Designing a minibinder against a Pseudomonadota heme-binding protein

The target is a heme-binding protein from Pseudomonadota, with the sequence: MAQLMRFFLIVAFFIAGTSMATETPNYTVLKADGDFELRQYEPMIIAKVTVSGSLDQASGRGFRVLADYIFGNNRVNGATNATISMTAPVTMVAQSERIEMASPVTLTERNGRWTMQFVMPSDYTMATLPRPNNPAIEIEQRAEQYYAVARFSGFTGEQKVAEQAEALLKWLADRELTPLSAPEIARYDPPWTLPFFRRNEVMVAYQP

The starting minibinder, which is the initial template, is: MSSPEERFRRQMAITMLKKVVEVLFDALERLAEEIEEEAGSEAAEELREAYDSIFDAAYSIVYLIVQLKKLQSQ

In silico complex, binder last:
């Protein structure tokens, strides 16, 4: 009995350790109105890929590409100058790094193509972030930005997203705020989060 | 910090989970094709629910792989 209880306590502690929160971008809530928010986001680094196809095809393909990058399909800076050491061989060794996954993962549409974005952990800078080996991946330093956000739960089919996007844009118009971007679909938290805690958002950049 | 045996078992788990997530990515590709073929029908809505569930599973496995790899570097 006692040894079985100690085993369960050890497993529970491991599970609790592995459930430590996924990093999210830092933002300040400027206004909240039910499921709508105006937010000011701090600067962040974005890894993104643009793919063609339907929303569903793009979601799977884009996520696969960015997951491969964070798993270690990247290069860490660390070359020596071969010209300076011409009298002795210098070997450049490619190093890779596993990158923490942050929330949210976002998807937006432009000109029949979809761009998926991962927010990079905040402890990286443009100098320290590993470079992607896949040339389809772009890295962007994003400045401070204002977003209007509509929160919702459940699945993210096109009709639901369109309904949320329309409601958000109307809410912005009622406040005489100008949208600057197409709506983005943001997914938060892994699915082992209970359904009523799962967080999906439609987000639109706006001019404050 | 961790024993060599623990690090080996974690690496085996990571390798297996990468294979599982690749199967899920392949399933997502096939489901996306079927949803497009059934566009506008009730069948497409059911396929999309399956798609979302499998996407969530892939998302969770990617998170788990990253957490296990973090433990390997400690």
């Amino acid at each position: 009995m006692a040894q079985l209880m100690r085993f369960f306590l050890i497993v529970a502690f491991f599970i609790a350790g592995t459930s430590m929160a996924t990093e999210t971008p830092n933002y300040t809530v400027l206004k909240a109105d039910g499921d709508f928010e105006l937010r000011q986001y701090e600067p962040m680094i974005i890894a993104k890929v643009t793919v063609s196809g339907s929303l569903d095809q793009a979601s799977g393909r884009g996520f696969r590409v960015l997951a491969d990058y964070i798993f270690g399909n990247n290069r860490v800076n660390g070359a020596t100058n071969a010209t300076i050491s011409m009298t002795a061989p210098v070997t450049m060794v490619a190093q890779s790094e596993r990158i923490e996954m942050a929330s949210p993962v976002t998807l937006t549409e432009r000109n029949g193509r979809w761009t998926m974005q991962f927010v990079m952990p905040s402890d990286y800078t443009m100098a320290t972030l590993p470079r992607p080996n896949n040339p389809a991946i772009e890295i962007e330093q994003r400045a401070e930005q204002y977003y209007a956000v509509a929160r919702f739960s459940g699945f993210t089919g096109e009709q639901k997203v369109a309904e949320q996007a329309e409601a958000l844009l109307k809410w912005l118009a009622d406040r005489e705020l100008t949208p600057l971007s197409a709506p983005e679909i943001a997914r938060y938290d892994p699915p082992w989060t209970l359904p009523f805690f799962r967080r999906n958002e439609v987000m639109v950049a706006y001019q404050p | 910090m961790s024993s060599p045996e623990e690090r080996f078992r974690r690496q085996m788990a990571i390798t297996m989970l990468k294979k599982v997530v690749e199967v899920l990515f392949d399933a997502l590709e096939r489901l996306a094709e079927e949803i497009e073929e059934e566009a506008g029908s009730e069948a497409a809505e059911e396929l999309r629910e399956a798609y979302d569930s499998i996407f969530d599973a892939a998302y969770s496995i990617v998170y788990l792989i990253v957490q296990l790899k973090k433990l390997q570097s400690q």

All structures and binding effects described here are inferred by computation, not observed in experiments.

Mutant 1 changes binder glutamate 29 to histidine and tyrosine 63 to methionine. Glu29 forms a salt bridge with target Arg61, while Tyr63 rests against target Thr22, Pro190 and Trp192. The predicted effect is strongly negative. No reliable pose emerges, so the loss of the charge cannot be separated from the loss of the ring.

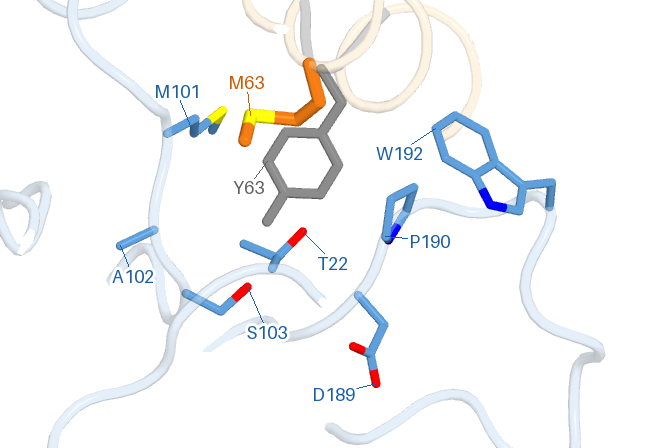
Tyrosine 63 to methionine, overlaid on the template's pose, with the old side chain gray, the new one orange and target residues, including Thr22, Pro190 and Trp192, blue. The close-ups each come from a single predicted structure, whose polar contacts are dashed; a bond that most other predictions lack is treated as absent in the text.

Mutant 2 changes binder aspartate 56 to asparagine, replacing a residue that pairs with target Arg187 and Arg198 and touches Pro191. This is predicted to be tolerated, without gain, and the template stays. Asn56 lies against target Asp189 and Arg198, suggesting that a similarly sized neutral group can serve here without the salt bridges.

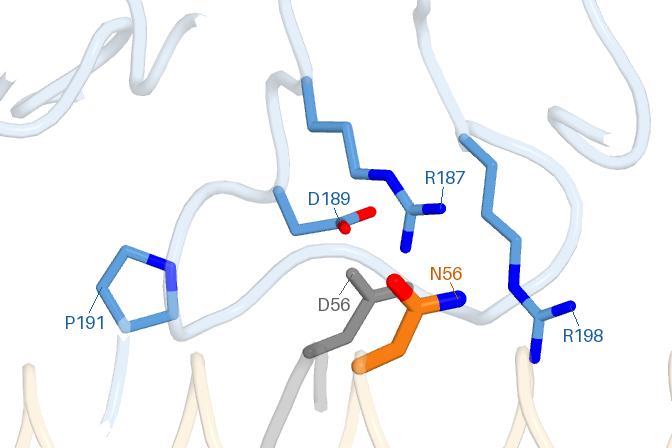
Aspartate 56 to asparagine, with target Arg187, Asp189, Pro191 and Arg198.

Mutant 3 changes serine 53 to asparagine, at a position in the binder's second helix with no consistent target contact. The substitution is predicted to be advantageous and enters the template. Asn53 hydrogen bonds to target Arg198. Nearby, binder Glu49 now meets target Phe155, and binder Asp52 hydrogen bonds to the side chain and backbone of target Thr156. The longer amide probably reaches a partner that serine cannot, settling the helix against these loops.

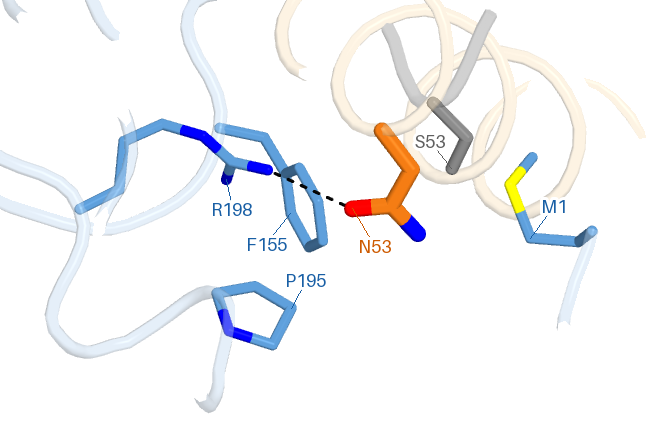
Serine 53 to asparagine, with target Phe155, Pro195 and Arg198.

Mutant 4 changes binder glutamate 22 to arginine and glutamate 49 to lysine. Glu22 pairs with target Arg64, and Glu49 lies against target Phe155. The pair is expected to hurt badly. Arg22 only grazes Arg64, Lys49 has no lasting contact, and binder Asp52 loses its bonds to target Thr156 and Arg187. Either charge reversal could be responsible.

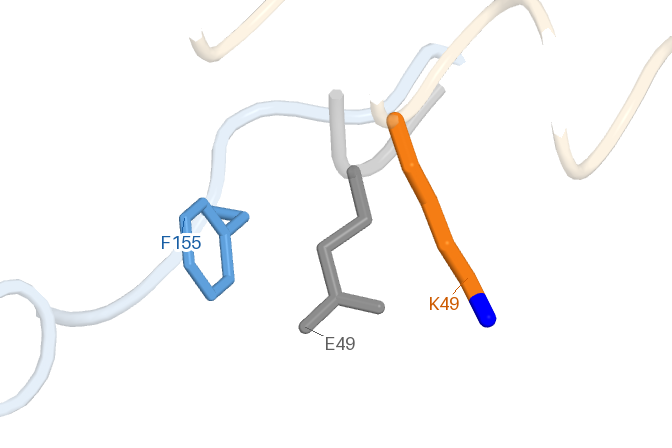
Glutamate 49 to lysine, with target Phe155.

Mutant 5 changes binder tyrosine 51 to phenylalanine and glutamine 67 to asparagine. Tyr51 leans on target Asp56 and hydrogen bonds to the backbone of Asp56 and Gly60; Gln67 has no regular partner. The result is computed to be unfavorable. Phe51 contacts target Asp56 and Ser59 without those bonds, Asn67 stays unengaged, and binder Tyr63 leaves target Met101. The missing hydroxyl is a possible cause, but this mutant does not isolate it.

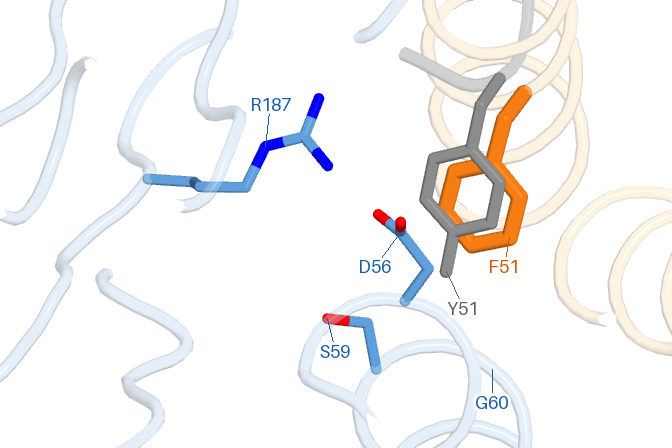
Tyrosine 51 to phenylalanine, with target Asp56, Ser59, Gly60 and Arg187.

Mutant 6 changes alanine 32 to valine, where the binder's first helix meets target Asp56 and Gln57. This is predicted to be severely damaging. Val32 touches the same residues, but the binder shifts, pulling its Glu49 and Asp52 off target Phe155 and breaking the Asp52 bond to the Thr156 backbone. The site seems too tight for a branched side chain.

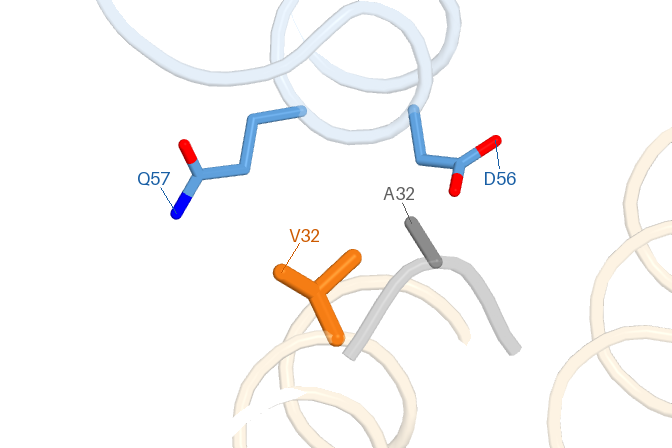
Alanine 32 to valine, with target Asp56 and Gln57.

Mutant 7 changes binder aspartate 52 to histidine. Asp52 touches target Phe155, hydrogen bonds to Thr156 and forms a salt bridge with Arg187. The predicted effect is negative. His52 scarcely reaches Thr156, and the bond from binder Asn53 to target Arg198 also disappears. A compact carboxylate probably organizes this polar patch in a way the bulkier, mostly neutral ring cannot.

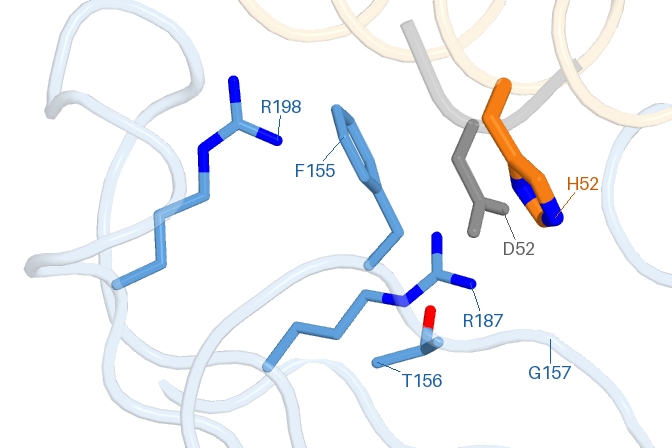
Aspartate 52 to histidine, with target Phe155, Thr156, Arg187 and Arg198.

Mutant 8 changes binder glutamate 49 to aspartate and alanine 50 to arginine. Glu49 contacts target Phe155, whereas Ala50 makes no stable contact. Together they are expected to hurt. Neither new residue engages the target, and binder Asp52 loses its hold on Phe155 and Thr156. Aspartate may be too short to reach the ring, although Arg50 could also contribute.

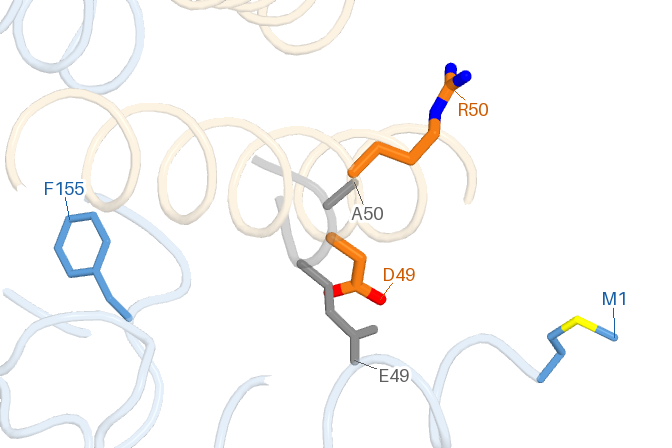
Glutamate 49 to aspartate and alanine 50 to arginine, with target Met1 and Phe155.

Mutant 9 changes binder glutamate 22 to lysine, replacing a salt-bridge partner of target Arg64. The substitution is computed to be highly unfavorable. Lys22 brings a positive charge close to Arg64, and the bonds from binder Asp52 to target Thr156 are lost too. Repulsion is the likely cause, which suggests that Arg22 could have been enough to explain mutant 4.

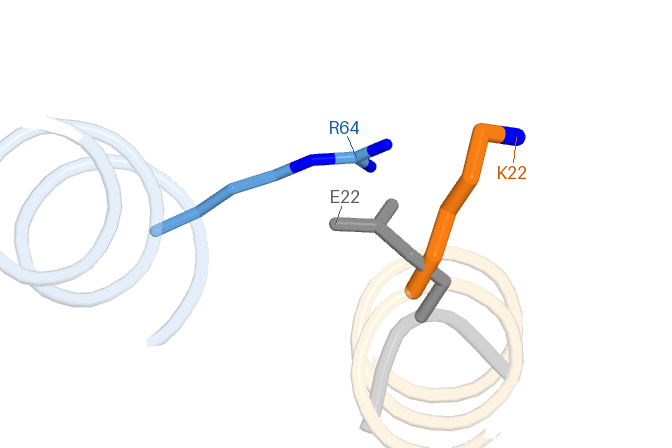
Glutamate 22 to lysine, with target Arg64.

Mutant 10 changes binder aspartate 52 to arginine and asparagine 53 back to serine. The old residues engage target Phe155, Thr156, Arg187 and Arg198. The predicted effect is sharply negative. Arg52 pairs with target Asp56 instead, Ser53 finds no partner, and the pose moves. The new salt bridge apparently cannot make up for the loop contacts given up at both positions.

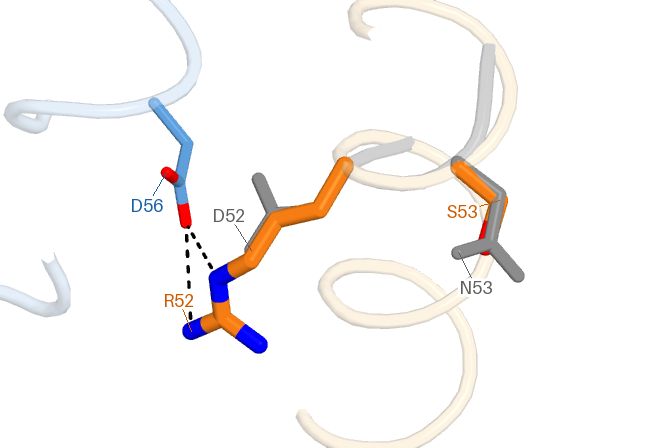
Aspartate 52 to arginine and asparagine 53 to serine, with the template overlaid on the new pose beside target Asp56.

Mutant 11 changes binder glutamate 22 to aspartate and arginine 48 to glutamine. These positions form salt bridges with target Arg64 and Asp56, respectively. The combination is expected to help, and it becomes the template. Asp22 preserves the pairing with Arg64, while Gln48 hydrogen bonds to target Asp56 and fits against Gly157. The shorter side chains may suit these gaps better, though neither can be credited alone.

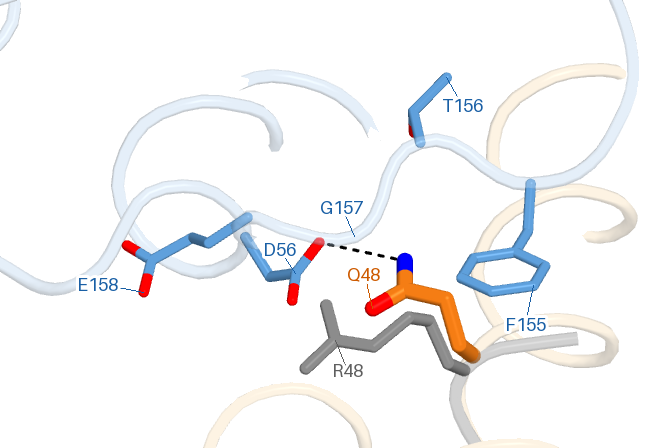
Arginine 48 to glutamine, with target Asp56, Phe155, Thr156 and Gly157.

Mutant 12 changes binder lysine 69 to glutamate. Lys69 hydrogen bonds to the backbone of target Phe71 and lies against Arg98, which its own backbone also bonds. The predicted effect is neutral, so Lys69 stays. Glu69 gains a salt bridge with Arg98, but the hydrogen bonds go and binder Lys18 now sits near that arginine. Gains and losses plausibly cancel.

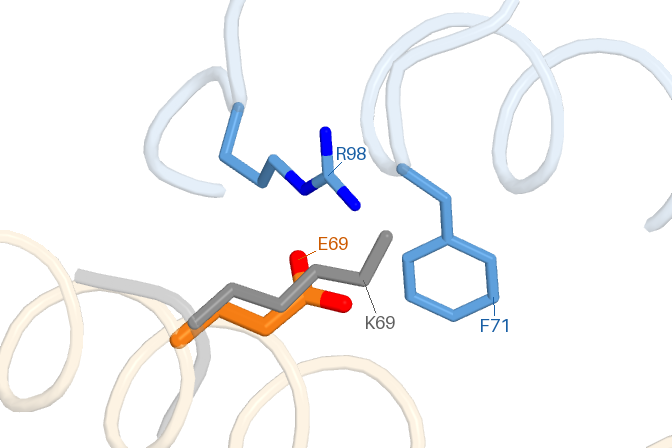
Lysine 69 to glutamate, with target Phe71 and Arg98.

Mutant 13 changes binder aspartate 22 to asparagine and alanine 32 to tyrosine. Asp22 pairs with target Arg64, and Ala32 nestles against target Asp56 and Gln57. This is predicted to be very damaging. The model finds no trustworthy arrangement of the complex. Crowding by tyrosine would agree with the valine result, but the lost charge may matter as well.

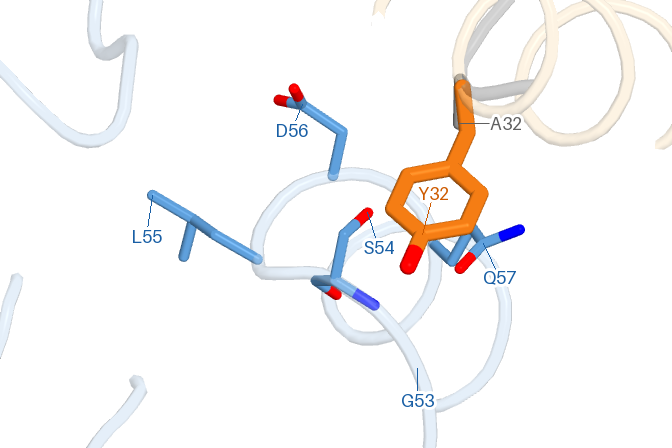
Alanine 32 to tyrosine, overlaid on the template's pose, with target Ser54, Asp56 and Gln57.

Mutant 14 changes binder glutamate 29 to glutamine and aspartate 56 to tyrosine. Glu29 pairs with target Arg61; binder Asp56 pairs with target Arg198 and touches Pro190. The outcome is computed to be unfavorable. Gln29 still touches Arg61, and Tyr56 lies against target Arg187 and Arg198 and hydrogen bonds to Asn200, but both salt bridges are gone. Since neutral Asn56 is tolerated, the bulk of Tyr56 or the lost charge at 29 is the likelier cause.

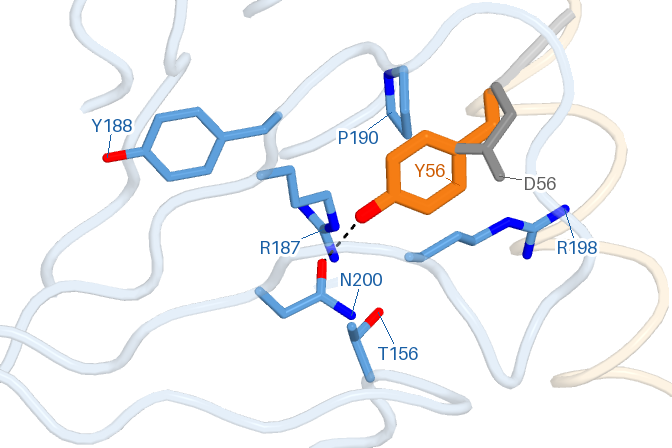
Aspartate 56 to tyrosine, with target Arg187, Pro190, Arg198 and Asn200.

Mutant 15 changes binder tyrosine 51 to phenylalanine alone, removing the hydroxyl that bonds to the backbone of target Asp56 and Gly60. This is predicted to be tolerated, with no advantage, and Tyr51 is retained. Phe51 again rests on target Asp56 and Ser59, so the ring appears sufficient. The setback in mutant 5 thus points toward Asn67 or the combination, although the template has changed since then.

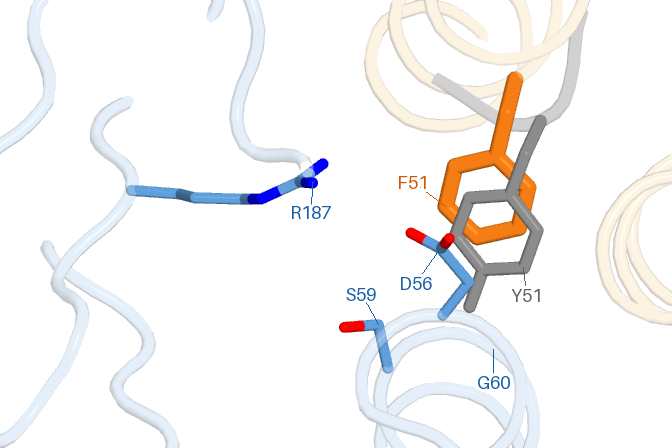
Tyrosine 51 to phenylalanine, with target Asp56, Ser59, Gly60 and Arg187.

Mutant 16 changes binder glutamate 29 to phenylalanine and valine 62 to isoleucine. Glu29 pairs with target Arg61, and Val62 sits among target Phe63, Ala67, Phe71 and Met101. These substitutions are expected to hurt greatly. No dependable pose remains to inspect. Isoleucine may overfill the hydrophobic site, or the loss of the acid may be decisive: every mutant lacking Glu29 fares worse, but each has a second substitution.

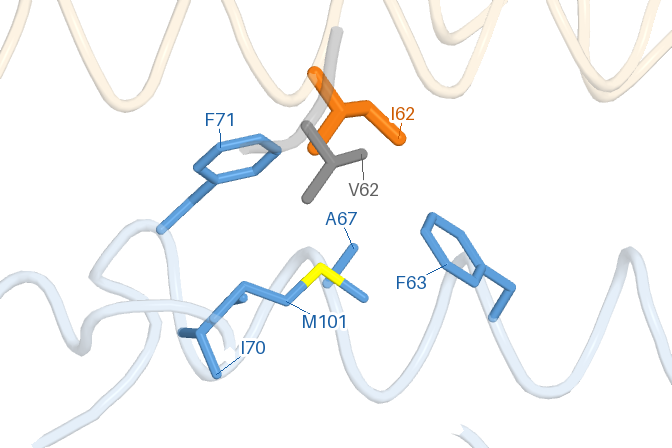
Valine 62 to isoleucine, with target Phe63, Ala67, Ile70, Phe71 and Met101.

Mutant 17 changes binder serine 41 to threonine and serine 73 to glutamate. Ser41 lies in a loop without steady target contact, and Ser73 just brushes target Arg98. The predicted effect is positive, and both are kept. Glu73 forms a salt bridge with Arg98, which binder Val66 and Lys70 now also touch, while Thr41 remains unengaged. The added acid probably secures the end of the helix, though a contribution from Thr41 cannot be excluded.

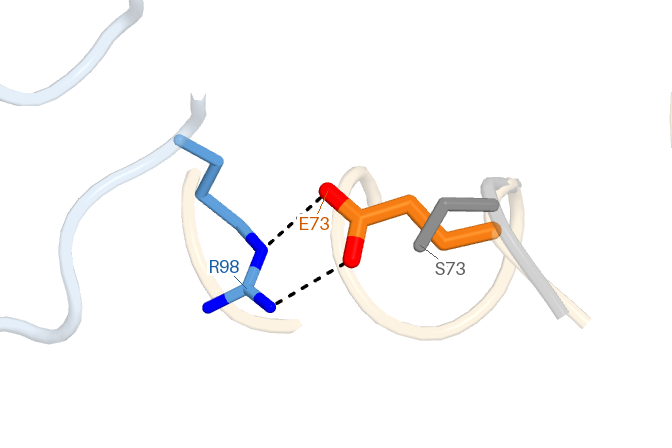
Serine 73 to glutamate, with target Arg98.

Mutant 17 is the best design overall, carrying Asp22, Thr41, Gln48, Asn53 and Glu73. Its interface is modelled with confidence, and it is predicted to be far better than the start. Its sequence is: MSSPEERFRRQMAITMLKKVVDVLFDALERLAEEIEEEAGTEAAEELQEAYDNIFDAAYSIVYLIVQLKKLQEQ

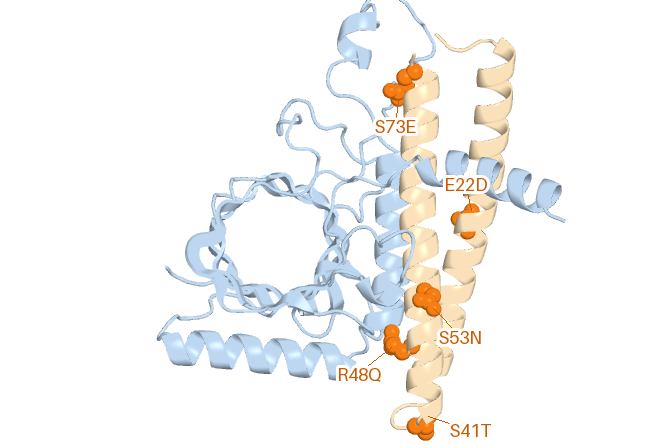
The final complex, with the target pale blue, the binder pale orange and the side chains that differ from the start as orange spheres.

For this target, the predictions favor a hydrophobic center bordered by acids and short polar side chains. Binder Phe25, Phe55, Tyr59, Val62, Ile65 and Val66 cover the surface around target Phe63, Phe71 and Met101, with Tyr63 alongside, although none of these is varied alone. At the border, the models prefer binder acids at 22 for target Arg64 and probably at 29 for Arg61 and 73 for Arg98; the untested Asp26 also pairs with Arg64. Against the target loops holding Phe155, Thr156 and Arg198, they favor binder Asp52 and Asn53 and, less certainly, Gln48 and Glu49.

Binder position 51 is predicted to accept tyrosine or phenylalanine, 56 aspartate or asparagine, and 69 lysine or glutamate, while Gln67, which bonds to target Glu100 in the final model, seems worth keeping. The predictions argue most clearly against a positive charge at 22, anything larger than alanine at 32, and bulky or basic replacements for Asp52.